User: How does a nanobody grip a mostly helical surface where acidic side chains lie beside hydrophobic ones? My target is an Smr domain-containing protein from unclassified Gammaproteobacteria.

Target: MTNLKLDLHGFRHHEVPLKVENFLYLNQENMPILIICGNSQKMINIVKDVLEGIDCTFEIGSGINYGCIIVRKI

Starting nanobody: EVQLVESGGGLVQPGRSLTLSCAASGFSLIIYRMGWYRQAPGKQRELVAAIKLDEIDYADSVKGRFTISRDNAKNSIYLQMNSLRPEDTALYYCARRDKGRSRGDIYVWGQGTQVTVSS

Structure prediction before any mutation:
Amino acid sequence: MTNLKLDLHGFRHHEVPLKVENFLYLNQENMPILIICGNSQKMINIVKDVLEGIDCTFEIGSGINYGCIIVRKI
Amino acid sequence: EVQLVESGGGLVQPGRSLTLSCAASGFSLIIYRMGWYRQAPGKQRELVAAIKLDEIDYADSVKGRFTISRDNAKNSIYLQMNSLRPEDTALYYCARRDKGRSRGDIYVWGQGTQVTVSS
Repeated sequence: MTNLKLDLHGFRHHEVPLKVENFLYLNQENMPILIICGNSQKMINIVKDVLEGIDCTFEIGSGINYGCIIVRKI
Repeated sequence: EVQLVESGGGLVQPGRSLTLSCAASGFSLIIYRMGWYRQAPGKQRELVAAIKLDEIDYADSVKGRFTISRDNAKNSIYLQMNSLRPEDTALYYCARRDKGRSRGDIYVWGQGTQVTVSS
């Protein structure tokens, strides 16, 4: 588990795509990174759509890891 | 709003050079797969060149003549077209390709800029 994380609590949904894009670009040499979406399927889906579009390697957390997404490679 | 705006097309003689520009707004283009595509009358749209991070790809028909580049500060990509030939005549598009897993790839297209290579 890495200490490098983006916590999306408190951000509005329309802000999130650019936040995720910039974080990935700035930290591409520090993978894996963690994106914390919270207990919101809507936020998870927004982040998932961005990561899919970029063609990242990522894993969506389940169970006790619900609301977390790990990005392993751009 | 995500937008792509091409410029730089025109009428040029064979053997001459032309530079196309594409400015992106509403997203940061550096981490996406950005590309130049072209469509001649009656033909399918085809990839000319693409760039993502440090990876660059060219169609065989333009290798050695065309160069794609990126200016991160201007959030723009360019296509330097040297040694132009009549067969390069086409409407040139800038695009962002979003990889689609189950639904196929999704493209954001610009409006296109016409390049005409003729005597």

Expert: It has to cover the hydrophobic groups while leaving the charges with partners or water. Every structure and outcome here comes from a computed prediction of the interface, not a measurement. Numbering runs sequentially along each chain, not by an antibody scheme, and mutations are always in the binder.

User: K52 in CDR2 touches target I54 and hydrogen-bonds to its backbone. With K52→R, would you predict a stronger or weaker binder?

Expert: Weaker. No reliable pose emerges, perhaps because arginine's broad tip cannot reproduce lysine's backbone bond.

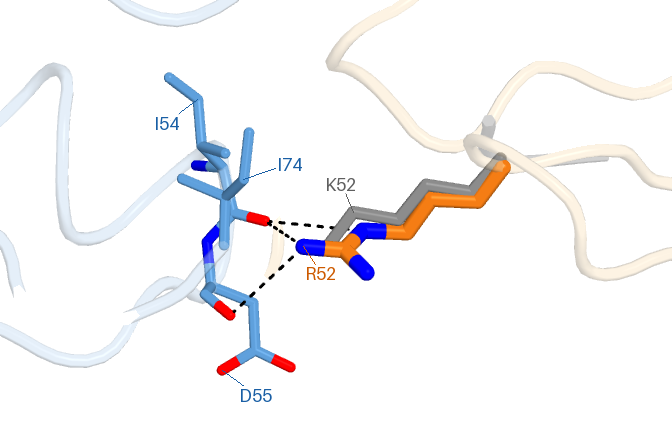
K52→R near target I54, D55 and I74, with the old side chain gray, the new one orange and target residues blue. These views use one predicted model apiece and draw its polar contacts as dashes; the text goes by what most predictions agree on, which may be fewer bonds.

User: R97 in CDR3 only grazes target G53. Is R97→T predicted to bind weaker than the running best, or stronger?

Expert: Weaker, most likely. The binding pose becomes uncertain. So slight a contact doesn't explain that, though positive charge may help near this acidic surface.

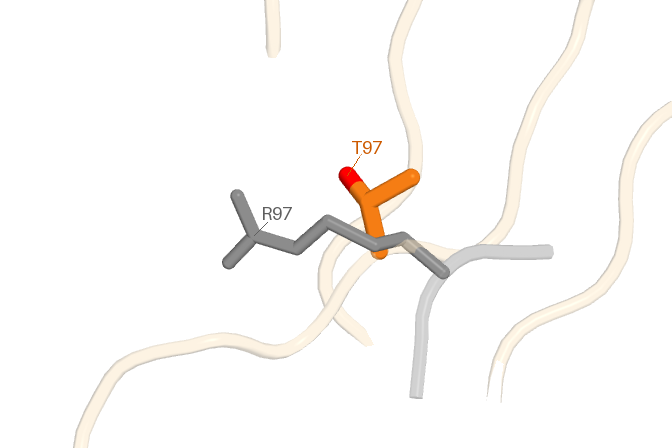
R97→T, with no target residue close enough to draw.

User: Binder D98 rests against target G53. Should I expect a better binder from ordering D98→N?

Expert: No, an equivalent one is predicted. N98 keeps that contact and binder Y32 also reaches G53, so the negative charge seems unimportant.

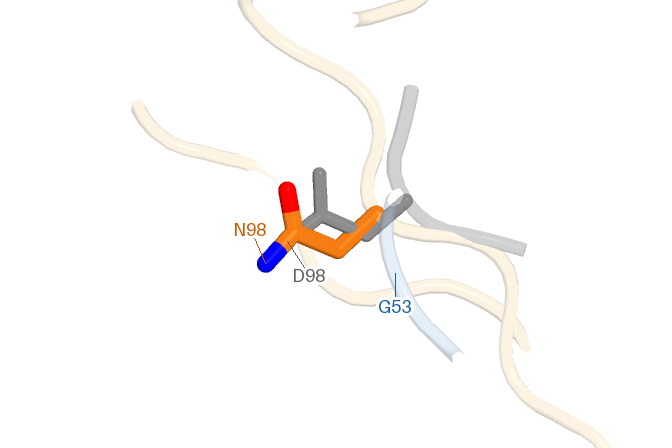
D98→N beside target G53.

User: Binder K52 bonds to target I54, and binder R101 touches target E52. Would you predict K52→E with R101→M to be stronger or weaker?

Expert: Weaker, with no dependable pose. Losing two positive charges and adding a negative one may suit this acidic site poorly, but the mutations' effects can't be separated.

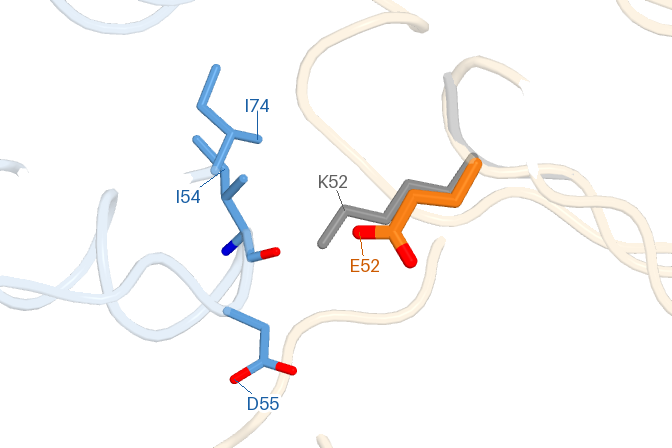
K52→E, laid onto the earlier design's pose, near target I54, D55 and I74.

User: I31 in CDR1 nestles among target E21, L24, Y25 and I54, while binder D98 meets target G53. Is I31→V with D98→F expected to bind weaker or stronger?

Expert: Stronger, most likely, so this design replaces the start as the running best. V31 keeps the same partners and F98 adds target D49. Binder Y32 and K99 now lean on target G53, and framework N72 on target Y25. Either mutation could be improving the fit.

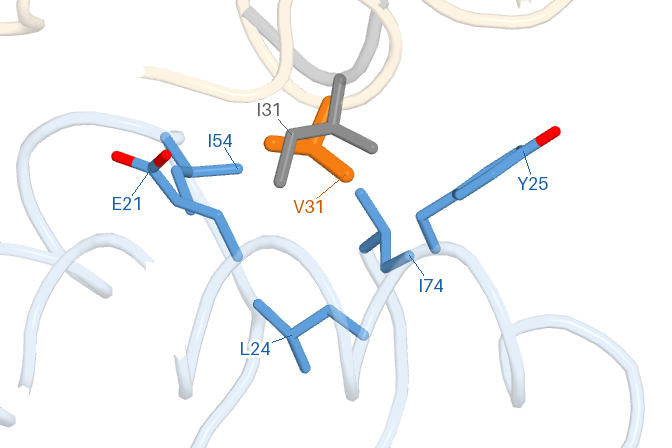
I31→V among target E21, L24, Y25, I54 and I74.

User: Binder G26 skims target L18, and binder F98 covers target D49 and G53. Would G26→V with F98→H give a better predicted binder?

Expert: No, a worse one. Both positions keep their partners, but binder N72 loses target Y25. Replacing a flexible glycine might strain CDR1, though this design isolates neither mutation.

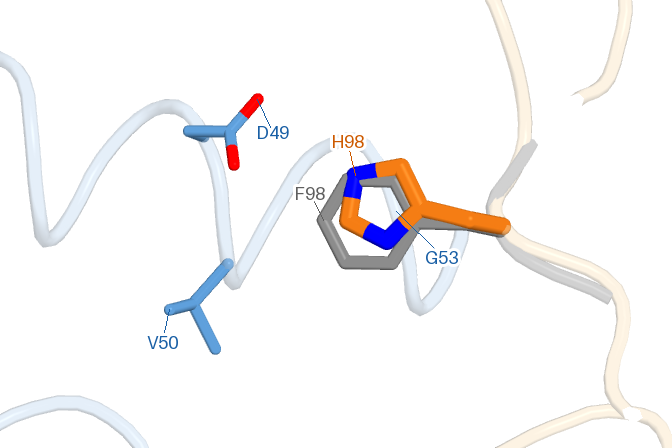
F98→H near target D49, V50 and G53.

User: Binder S28 touches target E21, makes a backbone hydrogen bond with it, and hydrogen-bonds to target N22. Is S28→T stronger or weaker in the prediction?

Expert: Stronger, and T28 joins the running best. The contacts are unchanged and don't explain the gain. Threonine keeps the hydroxyl, and its branching may steady the loop.

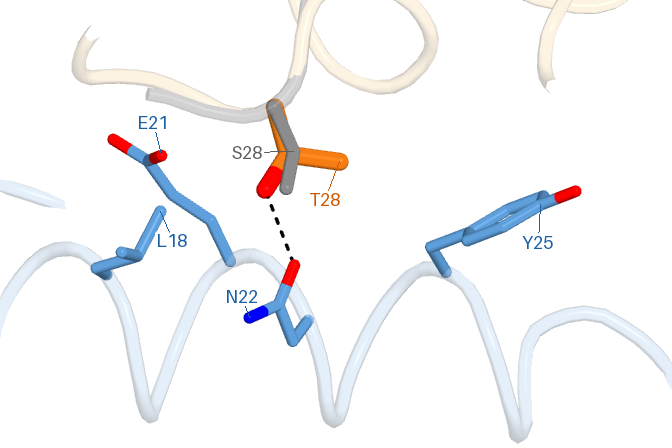
S28→T near target L18, E21, N22 and Y25.

User: Binder R97 now forms a salt bridge with target D55. Would you expect R97→E to bind weaker or stronger?

Expert: Far weaker, most likely. No convincing pose is found, plausibly because an attractive pair becomes two repelling carboxylates.

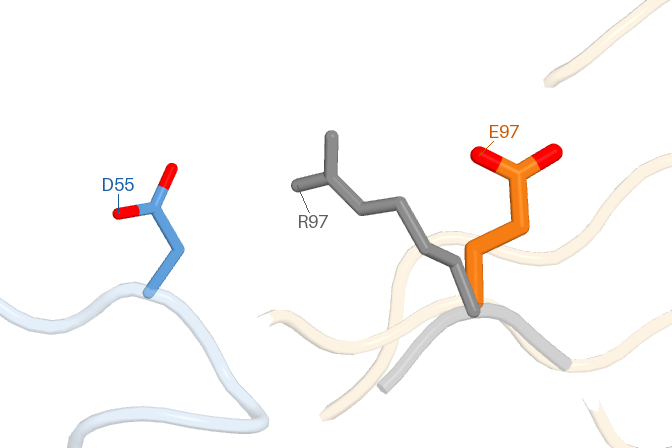
R97→E, laid onto the earlier design's pose, near target D55.

User: In the running best, F98 lies against target G53. Would ordering F98→H alone improve predicted binding?

Expert: No, it comes out about equal, so F98 stays. H98 touches target G53 and D49 and hydrogen-bonds to the latter, while binder K52 gains contact with target I54. Either ring seems acceptable, which points to G26→V in the earlier pair, although the background differs.

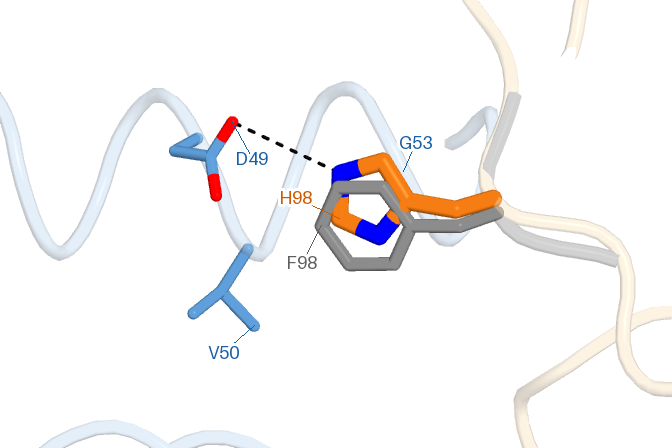
F98→H beside target D49, V50 and G53.

User: Binder Y32 hydrogen-bonds to target E21 and presses against both it and target I54. With Y32→H, do you predict a stronger or weaker binder?

Expert: Much weaker, with no trustworthy pose. Histidine is probably too short to supply both tyrosine's hydrogen bond and its packing.

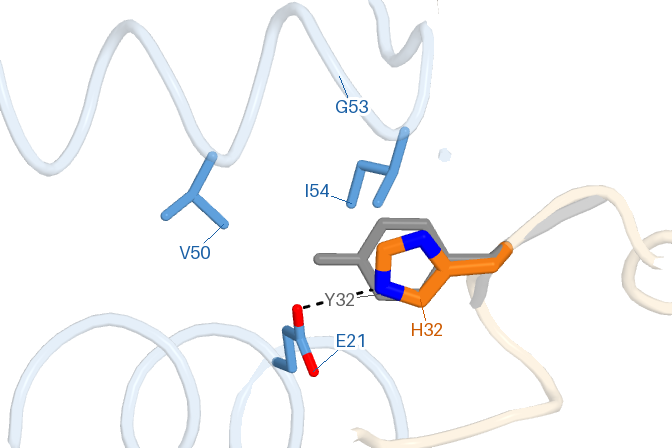
Y32→H near target E21, V50, G53 and I54.

User: Binder V31 now contacts target E21, Y25 and I54. Is V31→L modelled as weaker than the running best, or stronger?

Expert: Far weaker, most likely. Leucine keeps those partners and adds target L24 and I74. More contact need not mean a better fit, and the larger side chain may crowd this spot.

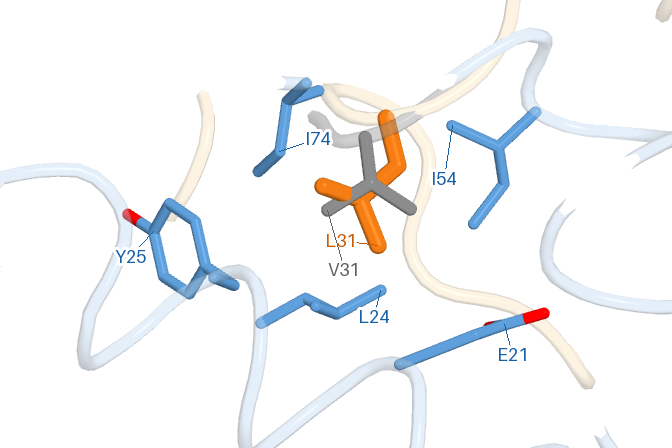
V31→L among target E21, L24, Y25, I54 and I74.

User: Binder F98 sits over target G53. Should I expect F98→M to give a better binder?

Expert: No, a worse one is predicted. M98 still meets G53, but binder R97 loses its salt bridge to target D55, and binder K99 and R101 lose packing against target G53 and E52, respectively. A flat ring may brace CDR3 better than a flexible chain.

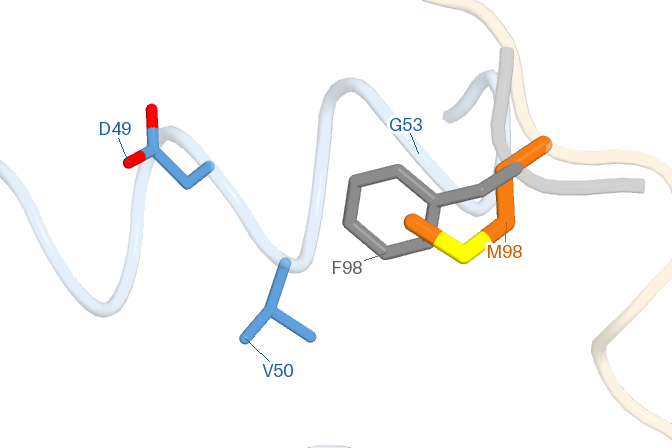
F98→M near target D49, V50 and G53.

User: V31→I would restore the starting residue where valine touches target E21, Y25 and I54. Is the predicted result stronger or weaker?

Expert: Much weaker. Isoleucine also reaches target L24, as leucine does, so one extra carbon may be too much. This suggests I31→V contributes to the earlier paired gain.

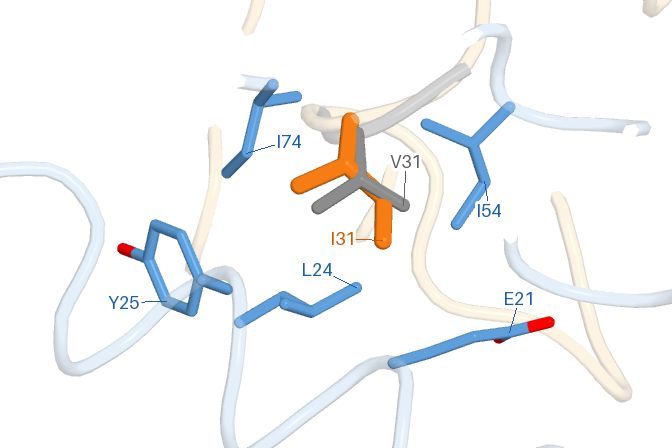
V31→I among target E21, L24, Y25, I54 and I74.

User: Binder I30 leans on target Y25. Would you expect I30→P to bind weaker or stronger?

Expert: Stronger, most likely, and P30 enters the running best. It keeps the Y25 contact, and binder L53 now reaches that ring too. Binder T28 gains packing against target N22 and a hydrogen bond to its backbone. Proline may hold CDR1 in a favorable shape.

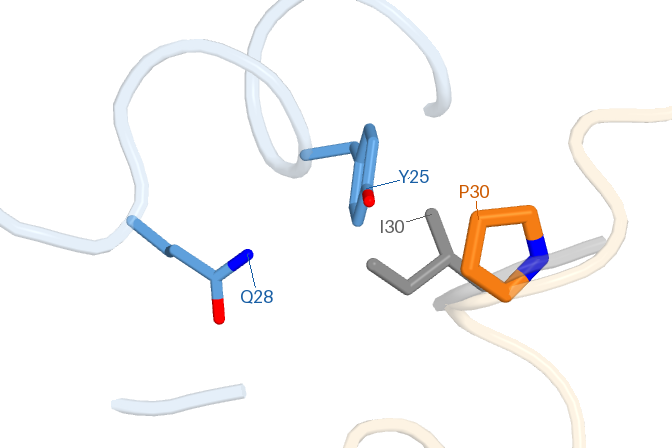
I30→P near target Y25 and Q28.

User: Binder F98 still rests on target G53. Would ordering F98→P give a better predicted binder?

Expert: No, a far worse one, lacking a reliable pose. Proline removes the aromatic face and restricts the backbone, which may distort CDR3.

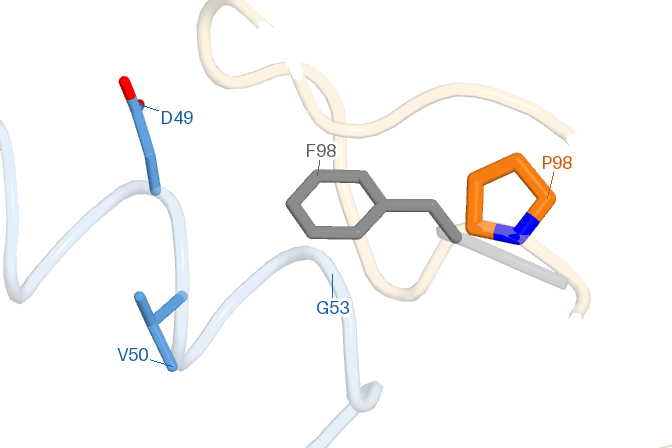
F98→P, laid onto the earlier design's pose, near target D49, V50 and G53.

User: Binder R97 pairs with target D55. With R97→M, would you predict stronger or weaker binding?

Expert: Far weaker, and the pose is uncertain. Methionine is long but uncharged. Since threonine and glutamate also lose here, the positive charge probably matters.

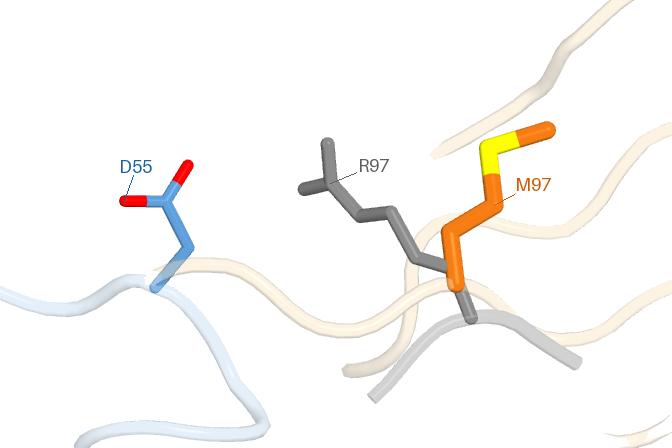
R97→M near target D55.

User: Which design comes out best overall?

Expert: The one carrying S28→T, I30→P, I31→V and D98→F: EVQLVESGGGLVQPGRSLTLSCAASGFTLPVYRMGWYRQAPGKQRELVAAIKLDEIDYADSVKGRFTISRDNAKNSIYLQMNSLRPEDTALYYCARRFKGRSRGDIYVWGQGTQVTVSS

It is predicted to bind far better than the start, with moderate confidence in the modelled interface.

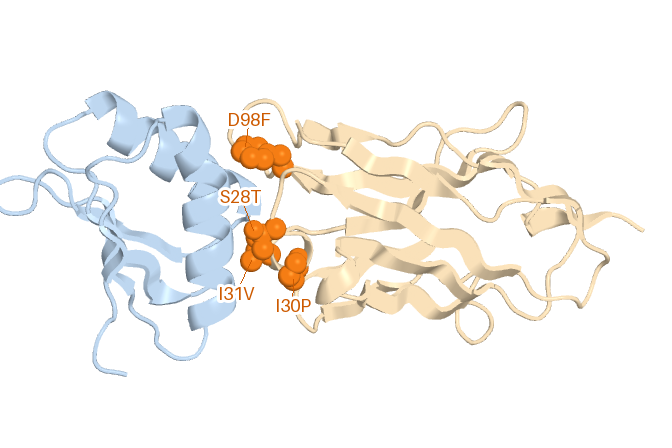
The final complex, with the target pale blue, the binder pale orange and side chains that differ from the start as orange spheres.

User: What does this target want from a binder?

Expert: In CDR1, the predictions favor threonine at 28 bonding to target E21 and N22, proline at 30 against target Y25, a compact valine at 31 beside target Y25 and I54, and tyrosine at 32 reaching target E21. In CDR2, they favor lysine at 52 for the backbone of target I54. In CDR3, they favor arginine at 97 facing target D55, and a flat ring, phenylalanine or histidine, at 98 over target G53. Binder L53, K99 and R101 also make contacts, but none is varied alone.

The predictions argue against leucine or isoleucine at binder position 31, histidine at 32, arginine at 52, methionine or proline at 98, and removing or reversing the positive charge at 97.